# Antibody variants against a Streptosporangiales anti-sigma factor antagonist

The binder, an antibody Fv, covers a largely helical surface on an anti-sigma factor antagonist from Streptosporangiales. Its heavy chain lies over a patch rich in nonpolar side chains, while its light chain meets a charged helix end and the neighbouring loops.

Target sequence: MPSLTFSSQHLPGVTVIAVAGTIDTTTAHLLDDYIRRTCHHGDHIVLDLSEVPYMRGSALHVLLQTHLATQRDGAALHLASLQPGPARLLRVTEVEGMLNVHQGVEQAIRAALQAARPSPVGGPVS

Starting design: VH: QVQLVQSGAEVKKPGASVKVSCKGSGYNFTQYLIHWVRQAPGQRLEWIGEIVPVVSDAKYNQKFKGRVTLTVDISASTAYMELSSLRSEDTAVYYCARQKIPKNIGFDIWGQGTLVTVSS VL: DVVMTQSPLSLPVTPGEPASISCRSSQSLLNLFGGILLNWYLQKPGQSPQLLIYGLSNRASGVPDRFSGSGSGTDFTLKISRVEAEDVGVYYCMQNRYLPFTFGQGTKVEIK

A model of the two together, with the target as the first chain:
């Protein structure tokens, strides 16, 4: 039985995924699978982690690989509302500086929507 | 300053394995991917694979699947490429190169190259 | 795999004159936001490759402004506005849009 649940909302050029539960070696693949099934090609991705009290190192694989793949598509992965434990994991592993971390979901969504807009003169250069 | 320093040249017989090291200095090793690229005599550059050091997660060019293993020792700021079941066509200069993770800027710093010669 | 094709493969030049190198990809390198994941490297004689241009047209740190990149989703050009003697070597385009990353054959630039 999975201990990780998801819900999603699609915005123009952005997929928002709310995650609830624990991300560890037994559940990290569920997050990866959900992102792959749910996100439209080229979408920016916002993960709302406000209901994720615990993360293990296996979560870092999914987060980093998702970010790298998303970046090749011209978009980005955004993390929002990290609880103290997960925030500490990202900090001590030095992964925090490699990802787009926001205090709240609203800030993350705003950043993702702004990045999803085409430039007035041409496309964004990243 | 900022540099990637590779291990020295190797001469191997067919069927053997080789392990090339790549030591980073002058920068934060964990904030960059390490890529491996080779160049056989008179041939174009060929991408072998990449590794994300902080999670030891590697992706490989399918051409080398099953023969190449990428590893990292973060405490030594060193990446390794091991190529097994060597053939004469594996004779090449092997390079490591870094790529910054937050942005896709290409390969901004390269090692000096390691010549691997495979001959009977 | 994305095939990268360069022309010419050999380019003799006179210092002070312009030079132009073409690269073509077998698939579009355009991402969904208008960026093009095409890089240029120079390998000077006896040296490792060095990054010149990334993301189609962005000069890497320390690269002189005589180098410029341009192109479309499949056709790319590196221009050197006034070639200097230090610019000799082999120029490679590389795409980093799709795994595996792939390089062109190289264009050898040398003094006539």
């Amino acid at each position: 039985m999975p201990s990780l649940t998801f819900s999603s909302q699609h915005l123009p050029g952005v997929t928002v995924i709310a995650v609830a539960g624990t991300i560890d070696t037994t559940t990290a693949h569920l997050l990866d699978d959900y992102i792959r099934r749910t996100c439209h090609h080229g979408d920016h991705i916002v993960l709302d982690l406000s209901e994720v009290p615990y993360m293990r190192g296996s979560a870092l694989h999914v987060l980093l690989q998702t970010h790298l793949a998303t970046q090749r598509d011209g978009a980005a992965l955004h993390l929002a509302s990290l609880q103290p434990g997960p925030a500490r994991l990202l900090r001590v592993t030095e992964v925090e500086g490699m990802l787009n971390v926001h205090q709240g979901v609203e800030q993350a969504i705003r950043a993702a929507l702004q990045a999803a807009r085409p430039s007035p003169v041409g496309g964004p250069v990243s | 300053q900022v540099q990637l320093v590779q291990s020295g040249a190797e001469v191997k017989k067919p069927g053997a394995s080789v392990k090339v090291s790549c030591k980073g200095s002058g920068y934060n090793f964990t904030q960059y991917l390490i890529h491996w690229v080779r160049q056989a005599p008179g041939q174009r550059l060929e991408w072998i694979g990449e590794i994300v050091p902080v999670v030891s997660d590697a992706k490989y060019n399918q051409k080398f699947k099953g023969r190449v293993t990428l590893t990292v020792d973060i405490s030594a700021s060193t990446a390794y490429m091991e190529l097994s079941s060597l053939r004469s066509e594996d004779t090449a200069v092997y390079y490591c190169a870094r790529q910054k993770i937050p942005k896709n800027i290409g390969f901004d710093i390269w090692g000096q190259g390691t010549l691997v010669t495979v001959s009977s | 795999d994305v095939v990268m094709t360069q022309s010419p493969l050999s380019l003799p030049v006179t210092p002070g004159e312009p030079a132009s190198i073409s690269c073509r990809s077998s698939q579009s390198l355009l991402n969904l936001f208008g960026g093009i994941l095409l890089n240029w490297y120079l390998q000077k004689p006896g040296q490792s490759p060095q990054l010149l241009i990334y993301g189609l047209s962005n000069r890497a740190s320390g690269v002189p402004d005589r180098f410029s990149g341009s192109g479309s989703g499949t056709d790319f050009t590196l221009k050197i506005s006034r070639v200097e003697a230090e610019d000799v070597g082999v120029y490679y385009c590389m795409q980093n849009r799709y795994l595996p990353f792939t390089f062109g054959q190289g264009t050898k630039v040398e003094i006539k």

Binder residues carry H: for the heavy chain or L: for the light chain, and target residues have no prefix. Numbering is sequential along each chain rather than following an antibody scheme. All structures and effects of edits described here are computed predictions, not measurements. Each round is compared with the current lead, initially the starting design.

## Round 1: H:Val55

Changing H:valine 55 to alanine is predicted to be very damaging. In CDR-H2, the valine rests against Leu60, His61 and Leu64, and its backbone hydrogen-bonds to His61. The variant has no reliable modelled pose, but alanine probably leaves this mostly nonpolar site underfilled.

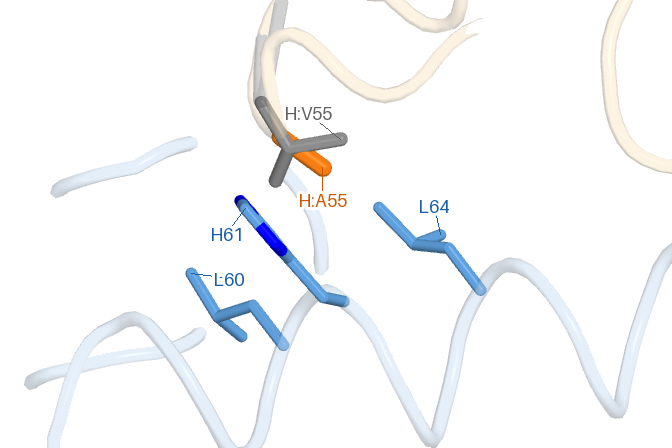
H:valine 55 (gray) to alanine (orange), beside target residues Leu60, His61 and Leu64 (blue). These views use one predicted model apiece and draw its polar contacts as dashes; a bond that most other predictions lack is treated as absent in the text.

## Round 2: L:Gly34

With L:glycine 34 to tyrosine, computed binding goes down. This CDR-L1 glycine only grazes Gly123. The variant cannot be placed with confidence, so its contacts offer no explanation.

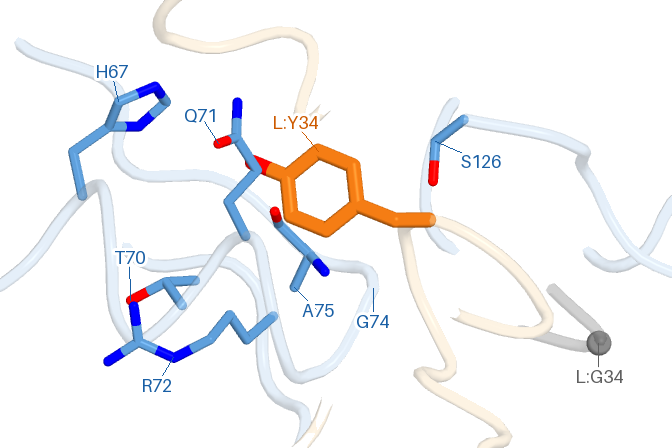
L:glycine 34 to tyrosine, overlaid on the earlier pose near Gln71, Arg72 and Gly74.

## Round 3: L:Gly35

Editing L:glycine 35 to leucine is predicted to diminish binding. The glycine brushes Pro124, and the variant's pose is uncertain. The loop may need glycine's flexibility or small size here.

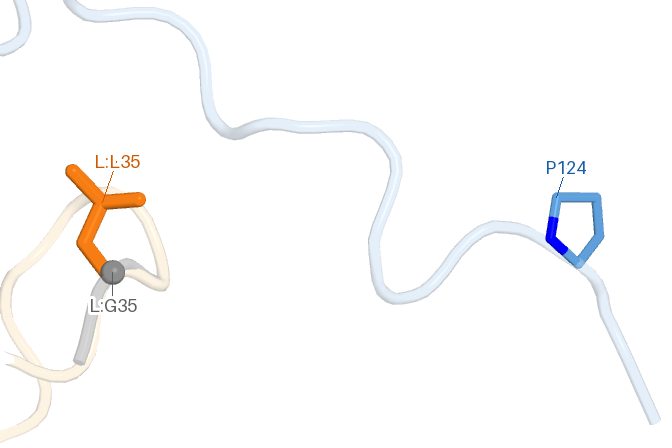
L:glycine 35 to leucine, beside Pro124.

## Round 4: L:Gly34 and L:Leu37

Together, L:glycine 34 to serine and L:leucine 37 to phenylalanine are predicted to be harmful. Beforehand, the glycine skims Gly123 and the leucine lies against Arg72. No dependable pose emerges afterwards, and neither edit can be blamed alone.

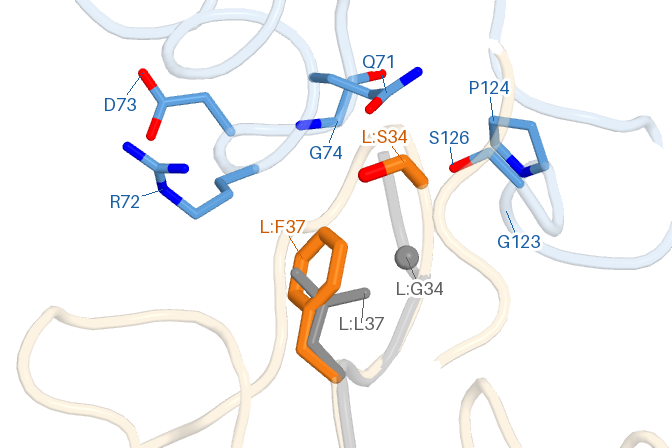
L:glycine 34 to serine and L:leucine 37 to phenylalanine, overlaid on the earlier pose near Arg72 and Gly123.

## Round 5: H:Val55 and L:Leu32

Pairing H:valine 55 to tryptophan with L:leucine 32 to serine sends computed binding sharply down. The valine sits against Leu60, His61 and Leu64, and the leucine against Gly42. Tryptophan may be too bulky for its site, but the new pose is unreliable and serine could also contribute. The starting design remains the current lead.

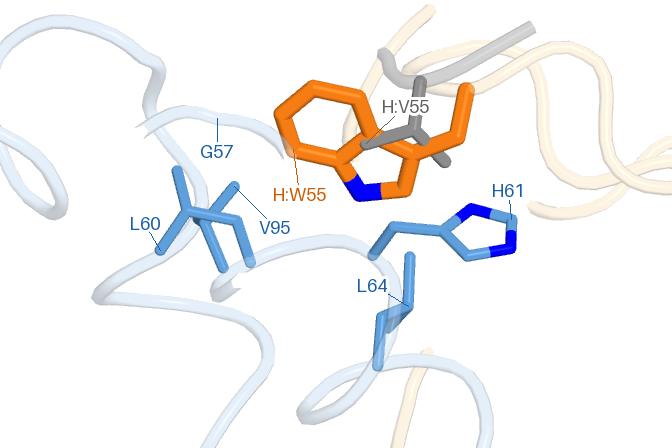
H:valine 55 to tryptophan, among Leu60, His61, Leu64 and Val95.

## Round 6: L:Leu32 and L:Phe33

The combination of L:leucine 32 to arginine and L:phenylalanine 33 to asparagine is predicted to boost binding, and becomes the current lead.

Arginine keeps leucine's contact with Gly42, adding a hydrogen bond to the His41 backbone and a salt bridge with Asp43. A long, positive side chain plausibly suits this acidic spot. Asparagine gives up phenylalanine's packing against His44 and Ala116, instead touching Gly74 and hydrogen-bonding to its backbone. This round does not separate the two effects.

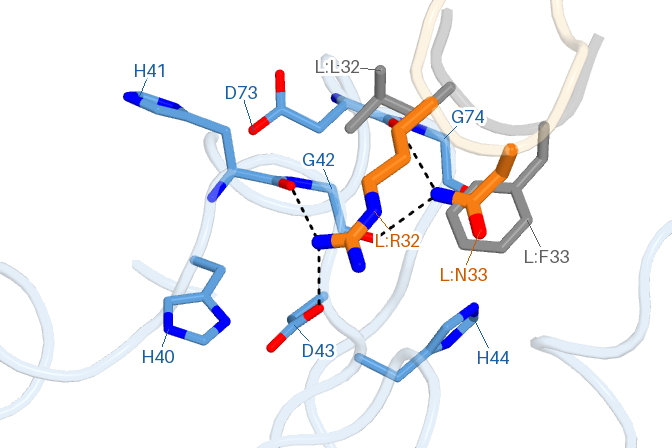
L:leucine 32 to arginine and L:phenylalanine 33 to asparagine, with His41, Gly42, Asp43, His44 and Gly74.

## Round 7: L:Asn31

Changing L:asparagine 31 to threonine is predicted to be helpful, and the edit is carried forward. Both side chains lie against Asp73 and Gly74. The differences appear in CDR-H3, where H:Pro102 gains a backbone hydrogen bond to His67 and packing against His67 and Met98. The branched threonine may therefore act indirectly, by adjusting how the loops sit.

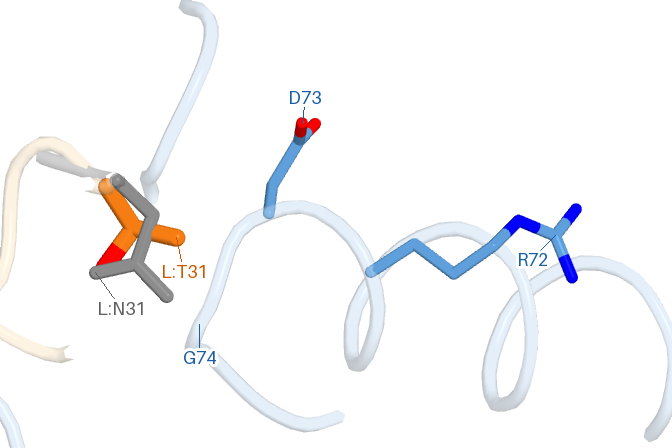
L:asparagine 31 to threonine, beside Arg72, Asp73 and Gly74.

## Round 8: H:Asp57

After H:aspartate 57 to valine, computed binding goes down steeply. In the current lead, this CDR-H2 aspartate touches and hydrogen-bonds to His61 and Gln65. Valine keeps the packing but has neither the charge nor the bonding atoms, a likely cost at a polar site.

Other contacts shift too. Arg72 gains a salt bridge with H:Glu50 but lies near the like-charged H:Lys59, and H:Pro102 loses its bond to His67.

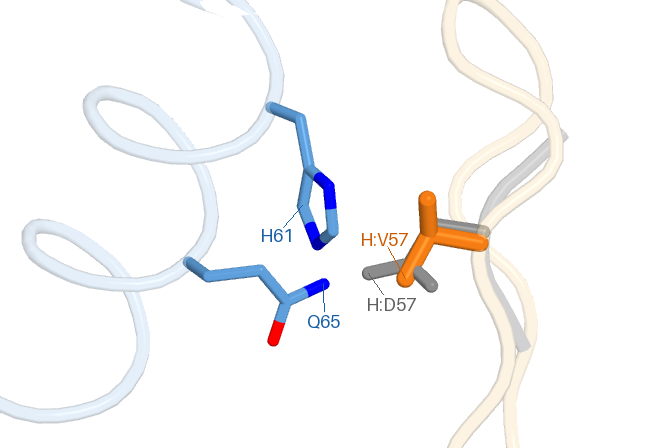
H:aspartate 57 to valine, facing His61 and Gln65.

## Round 9: L:Gly34 and L:Leu99

Made together, L:glycine 34 to leucine and L:leucine 99 to tyrosine are predicted to be harmless, without improving on the current lead. Position 34 goes from no stable contact to grazing Pro118, Ser119 and Val121. In CDR-L3, tyrosine preserves the packing against Arg72 and adds a hydrogen bond to it. H:Ile101 gains backbone bonds to His67 and Gln71 while H:Pro102 loses His67, so gains and losses may cancel. Neither edit is kept.

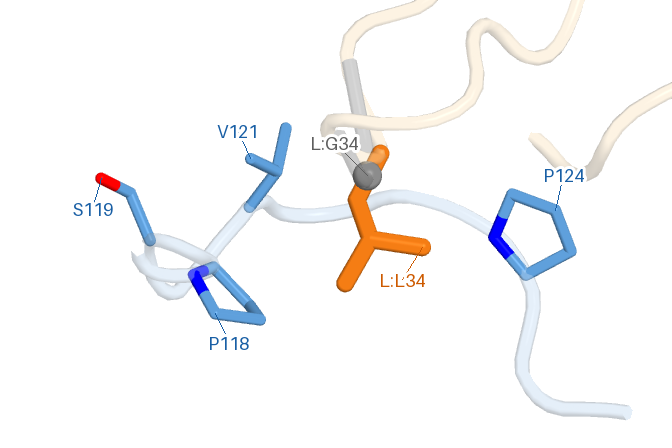
L:glycine 34 to leucine, near Pro118, Ser119 and Val121.

## Round 10: L:Leu56

Editing L:leucine 56 to aspartate leaves computed binding about level, and the current lead stands. Neither residue makes lasting target contact from this CDR-L2 position, which may explain the tolerance. Elsewhere, L:Asn33 trades a hydrogen bond to Gly42 for one to His44, and L:Arg97 loses its salt bridge with Asp73.

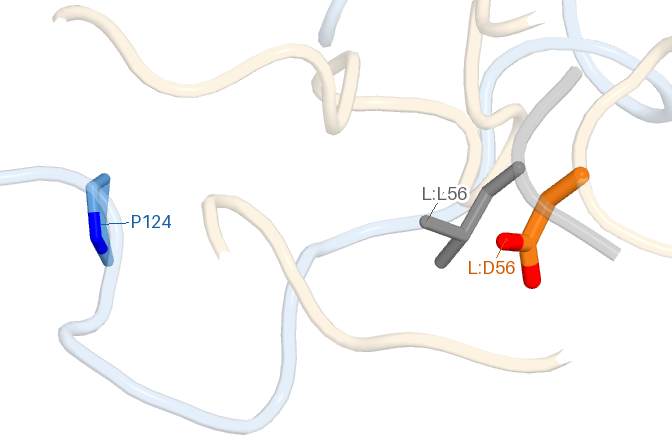
L:leucine 56 to aspartate, shown with Pro124.

## Round 11: H:Val52

The edit H:valine 52 to tryptophan is predicted to be severely harmful. Valine only lightly touches Leu64, Gln65 and Leu68, and the variant has no trustworthy pose. The gap beside this helix is perhaps too narrow for an indole ring: light contact need not mean spare room.

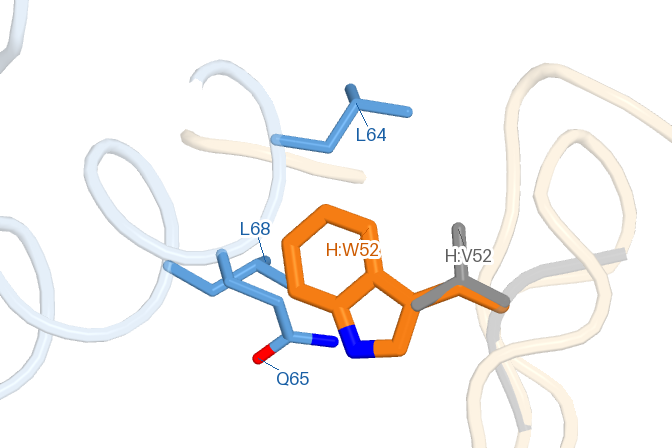
H:valine 52 to tryptophan, overlaid on the earlier pose beside Leu64, Gln65 and Leu68.

## Round 12: L:Gly34

Changing L:glycine 34 to glutamate is predicted to be damaging. Glycine has no persistent partner in the current lead, whereas glutamate reaches Pro118. H:Glu50 gains a salt bridge with Arg72, but L:Arg32 loses its bond to the His41 backbone. The new negative charge may disturb that nearby arginine.

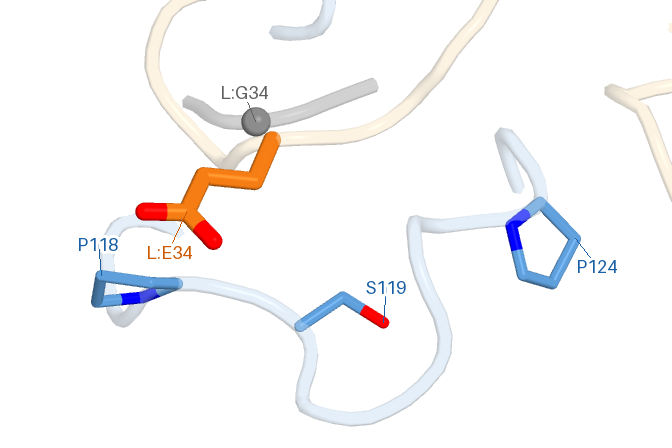
L:glycine 34 to glutamate, near Pro118, Ser119 and Pro124.

## Round 13: H:Asp57

With H:aspartate 57 to asparagine, computed binding goes far down. Asparagine retains both the packing and the hydrogen bonds with His61 and Gln65, so the contacts do not explain the drop. Because the two side chains have nearly the same shape, the negative charge is the likeliest missing feature.

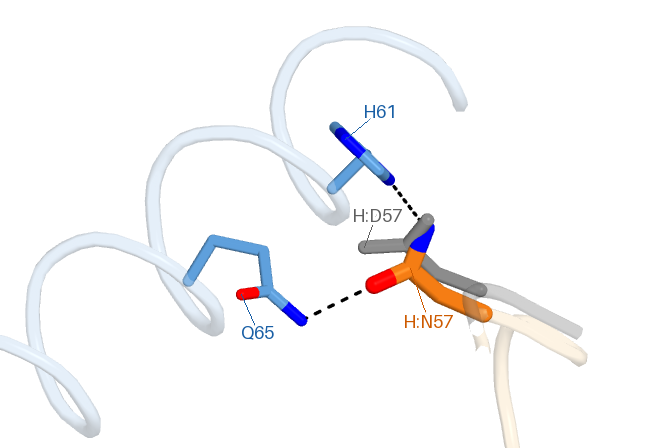
H:aspartate 57 to asparagine, facing His61 and Gln65.

## Round 14: L:Gly34 and L:Leu37

Combining L:glycine 34 to serine with L:leucine 37 to threonine is predicted to be tolerated, but offers no gain and is not kept. Unlike glycine, serine skims the stretch from Pro118 to Val121, while position 37 exchanges Arg72 for Val125. This hints that phenylalanine is the problem in round 4, although the background differs.

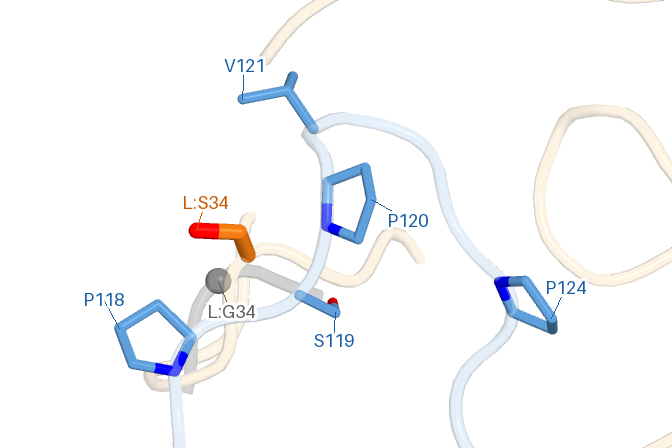
L:glycine 34 to serine, alongside Pro118, Ser119, Pro120 and Val121.

## Round 15: L:Asn33

Reverting L:asparagine 33 to phenylalanine is predicted to be advantageous, and this variant becomes the current lead. Asparagine's hydrogen bonds to the Gly42 and Gly74 backbones give way to packing against Gly13, His44 and Ala116, plus backbone hydrogen bonding with Ser119. An aromatic ring seems to fill this site better. By inference, arginine is the likelier source of the gain in round 6, though it is never tested alone.

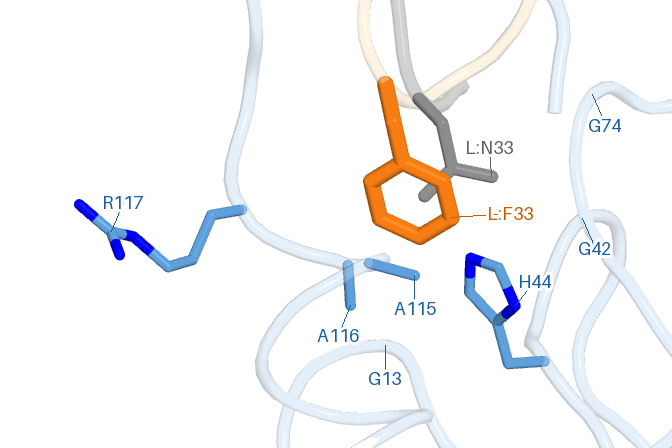
L:asparagine 33 to phenylalanine, among Gly13, Gly42, His44, Gly74 and Ala116.

## Round 16: H:Asp57

Editing H:aspartate 57 to tyrosine is predicted to diminish binding. Tyrosine still touches His61 and Gln65 and extends to Leu68, but aspartate's hydrogen bonds vanish. H:Ser56 gains a backbone bond to His61, while H:Val54 loses Val95. The wider packing apparently fails to make up for the lost carboxylate.

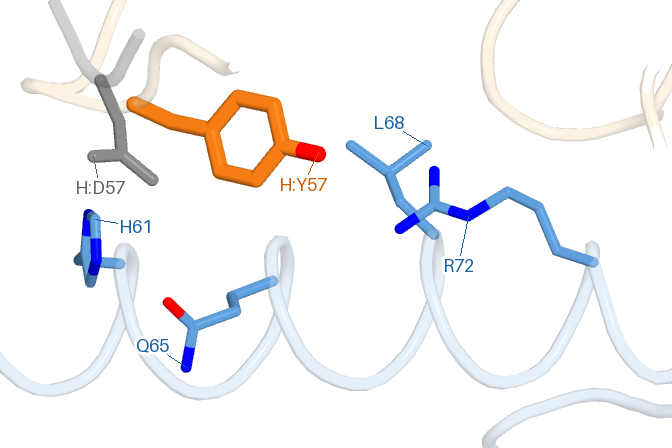
H:aspartate 57 to tyrosine, with His61, Gln65, Leu68 and Arg72.

## Round 17: H:Pro102

With H:proline 102 to lysine, computed binding goes up greatly, and the edit is kept. Like proline, lysine lies against Met98 and bonds to Gln71 through its backbone. Its neighbour H:Ile101 gains a backbone hydrogen bond to His67. No salt bridge appears, so the benefit may come from releasing proline's constraint and letting CDR-H3 settle against the helix.

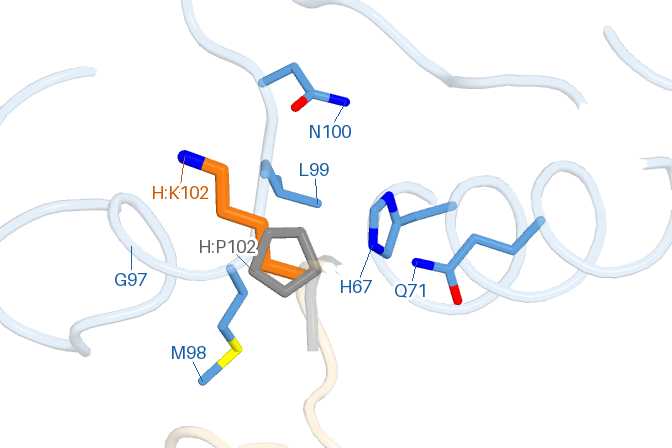
H:proline 102 to lysine, near His67, Gln71 and Met98.

## The resulting design

The round 17 variant is the best overall, with predicted binding far above the start and a confidently modelled interface. It differs from the start at L:Thr31, L:Arg32 and H:Lys102.

Final sequence: VH: QVQLVQSGAEVKKPGASVKVSCKGSGYNFTQYLIHWVRQAPGQRLEWIGEIVPVVSDAKYNQKFKGRVTLTVDISASTAYMELSSLRSEDTAVYYCARQKIKKNIGFDIWGQGTLVTVSS VL: DVVMTQSPLSLPVTPGEPASISCRSSQSLLTRFGGILLNWYLQKPGQSPQLLIYGLSNRASGVPDRFSGSGSGTDFTLKISRVEAEDVGVYYCMQNRYLPFTFGQGTKVEIK

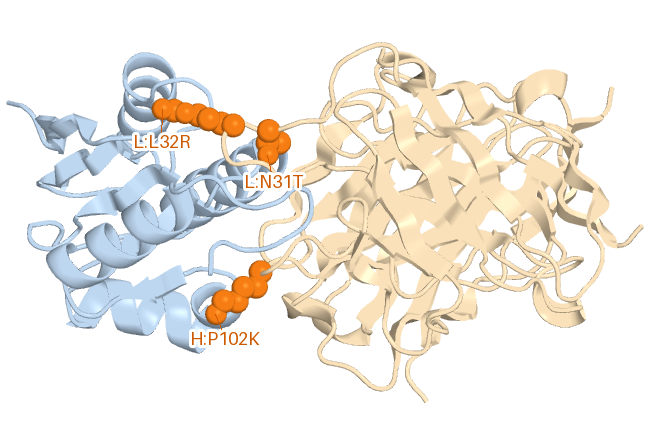
The whole final complex, with the target pale blue, the binder pale orange and side chains that differ from the start as orange spheres.

## What the predictions favor

On the heavy chain, the predictions favor nonpolar residues over the helical patch: H:Leu33 against Leu68, H:Val54 and H:Ile101 against Met98, and H:Val55 against Leu60 and Leu64. Polar contacts border them, with H:Asn28 and H:Thr30 bonding to Glu94 and H:Asp57 to His61. Lysine is preferred to proline at H:102, where the loop backbone meets His67 and Gln71.

On the light chain, they favor threonine at L:31, an aromatic ring at L:33 and probably a positive side chain at L:32, facing Asp43. L:Arg97 pairs with Asp73, while L:Leu37, L:Leu99 and L:Phe101 surround Arg72.

They argue against neutral replacements for H:Asp57, alanine at H:55, and tryptophan at H:52 or, less certainly, H:55. They also disfavor leucine at L:35 and tyrosine or glutamate at L:34, where no variant improves on glycine.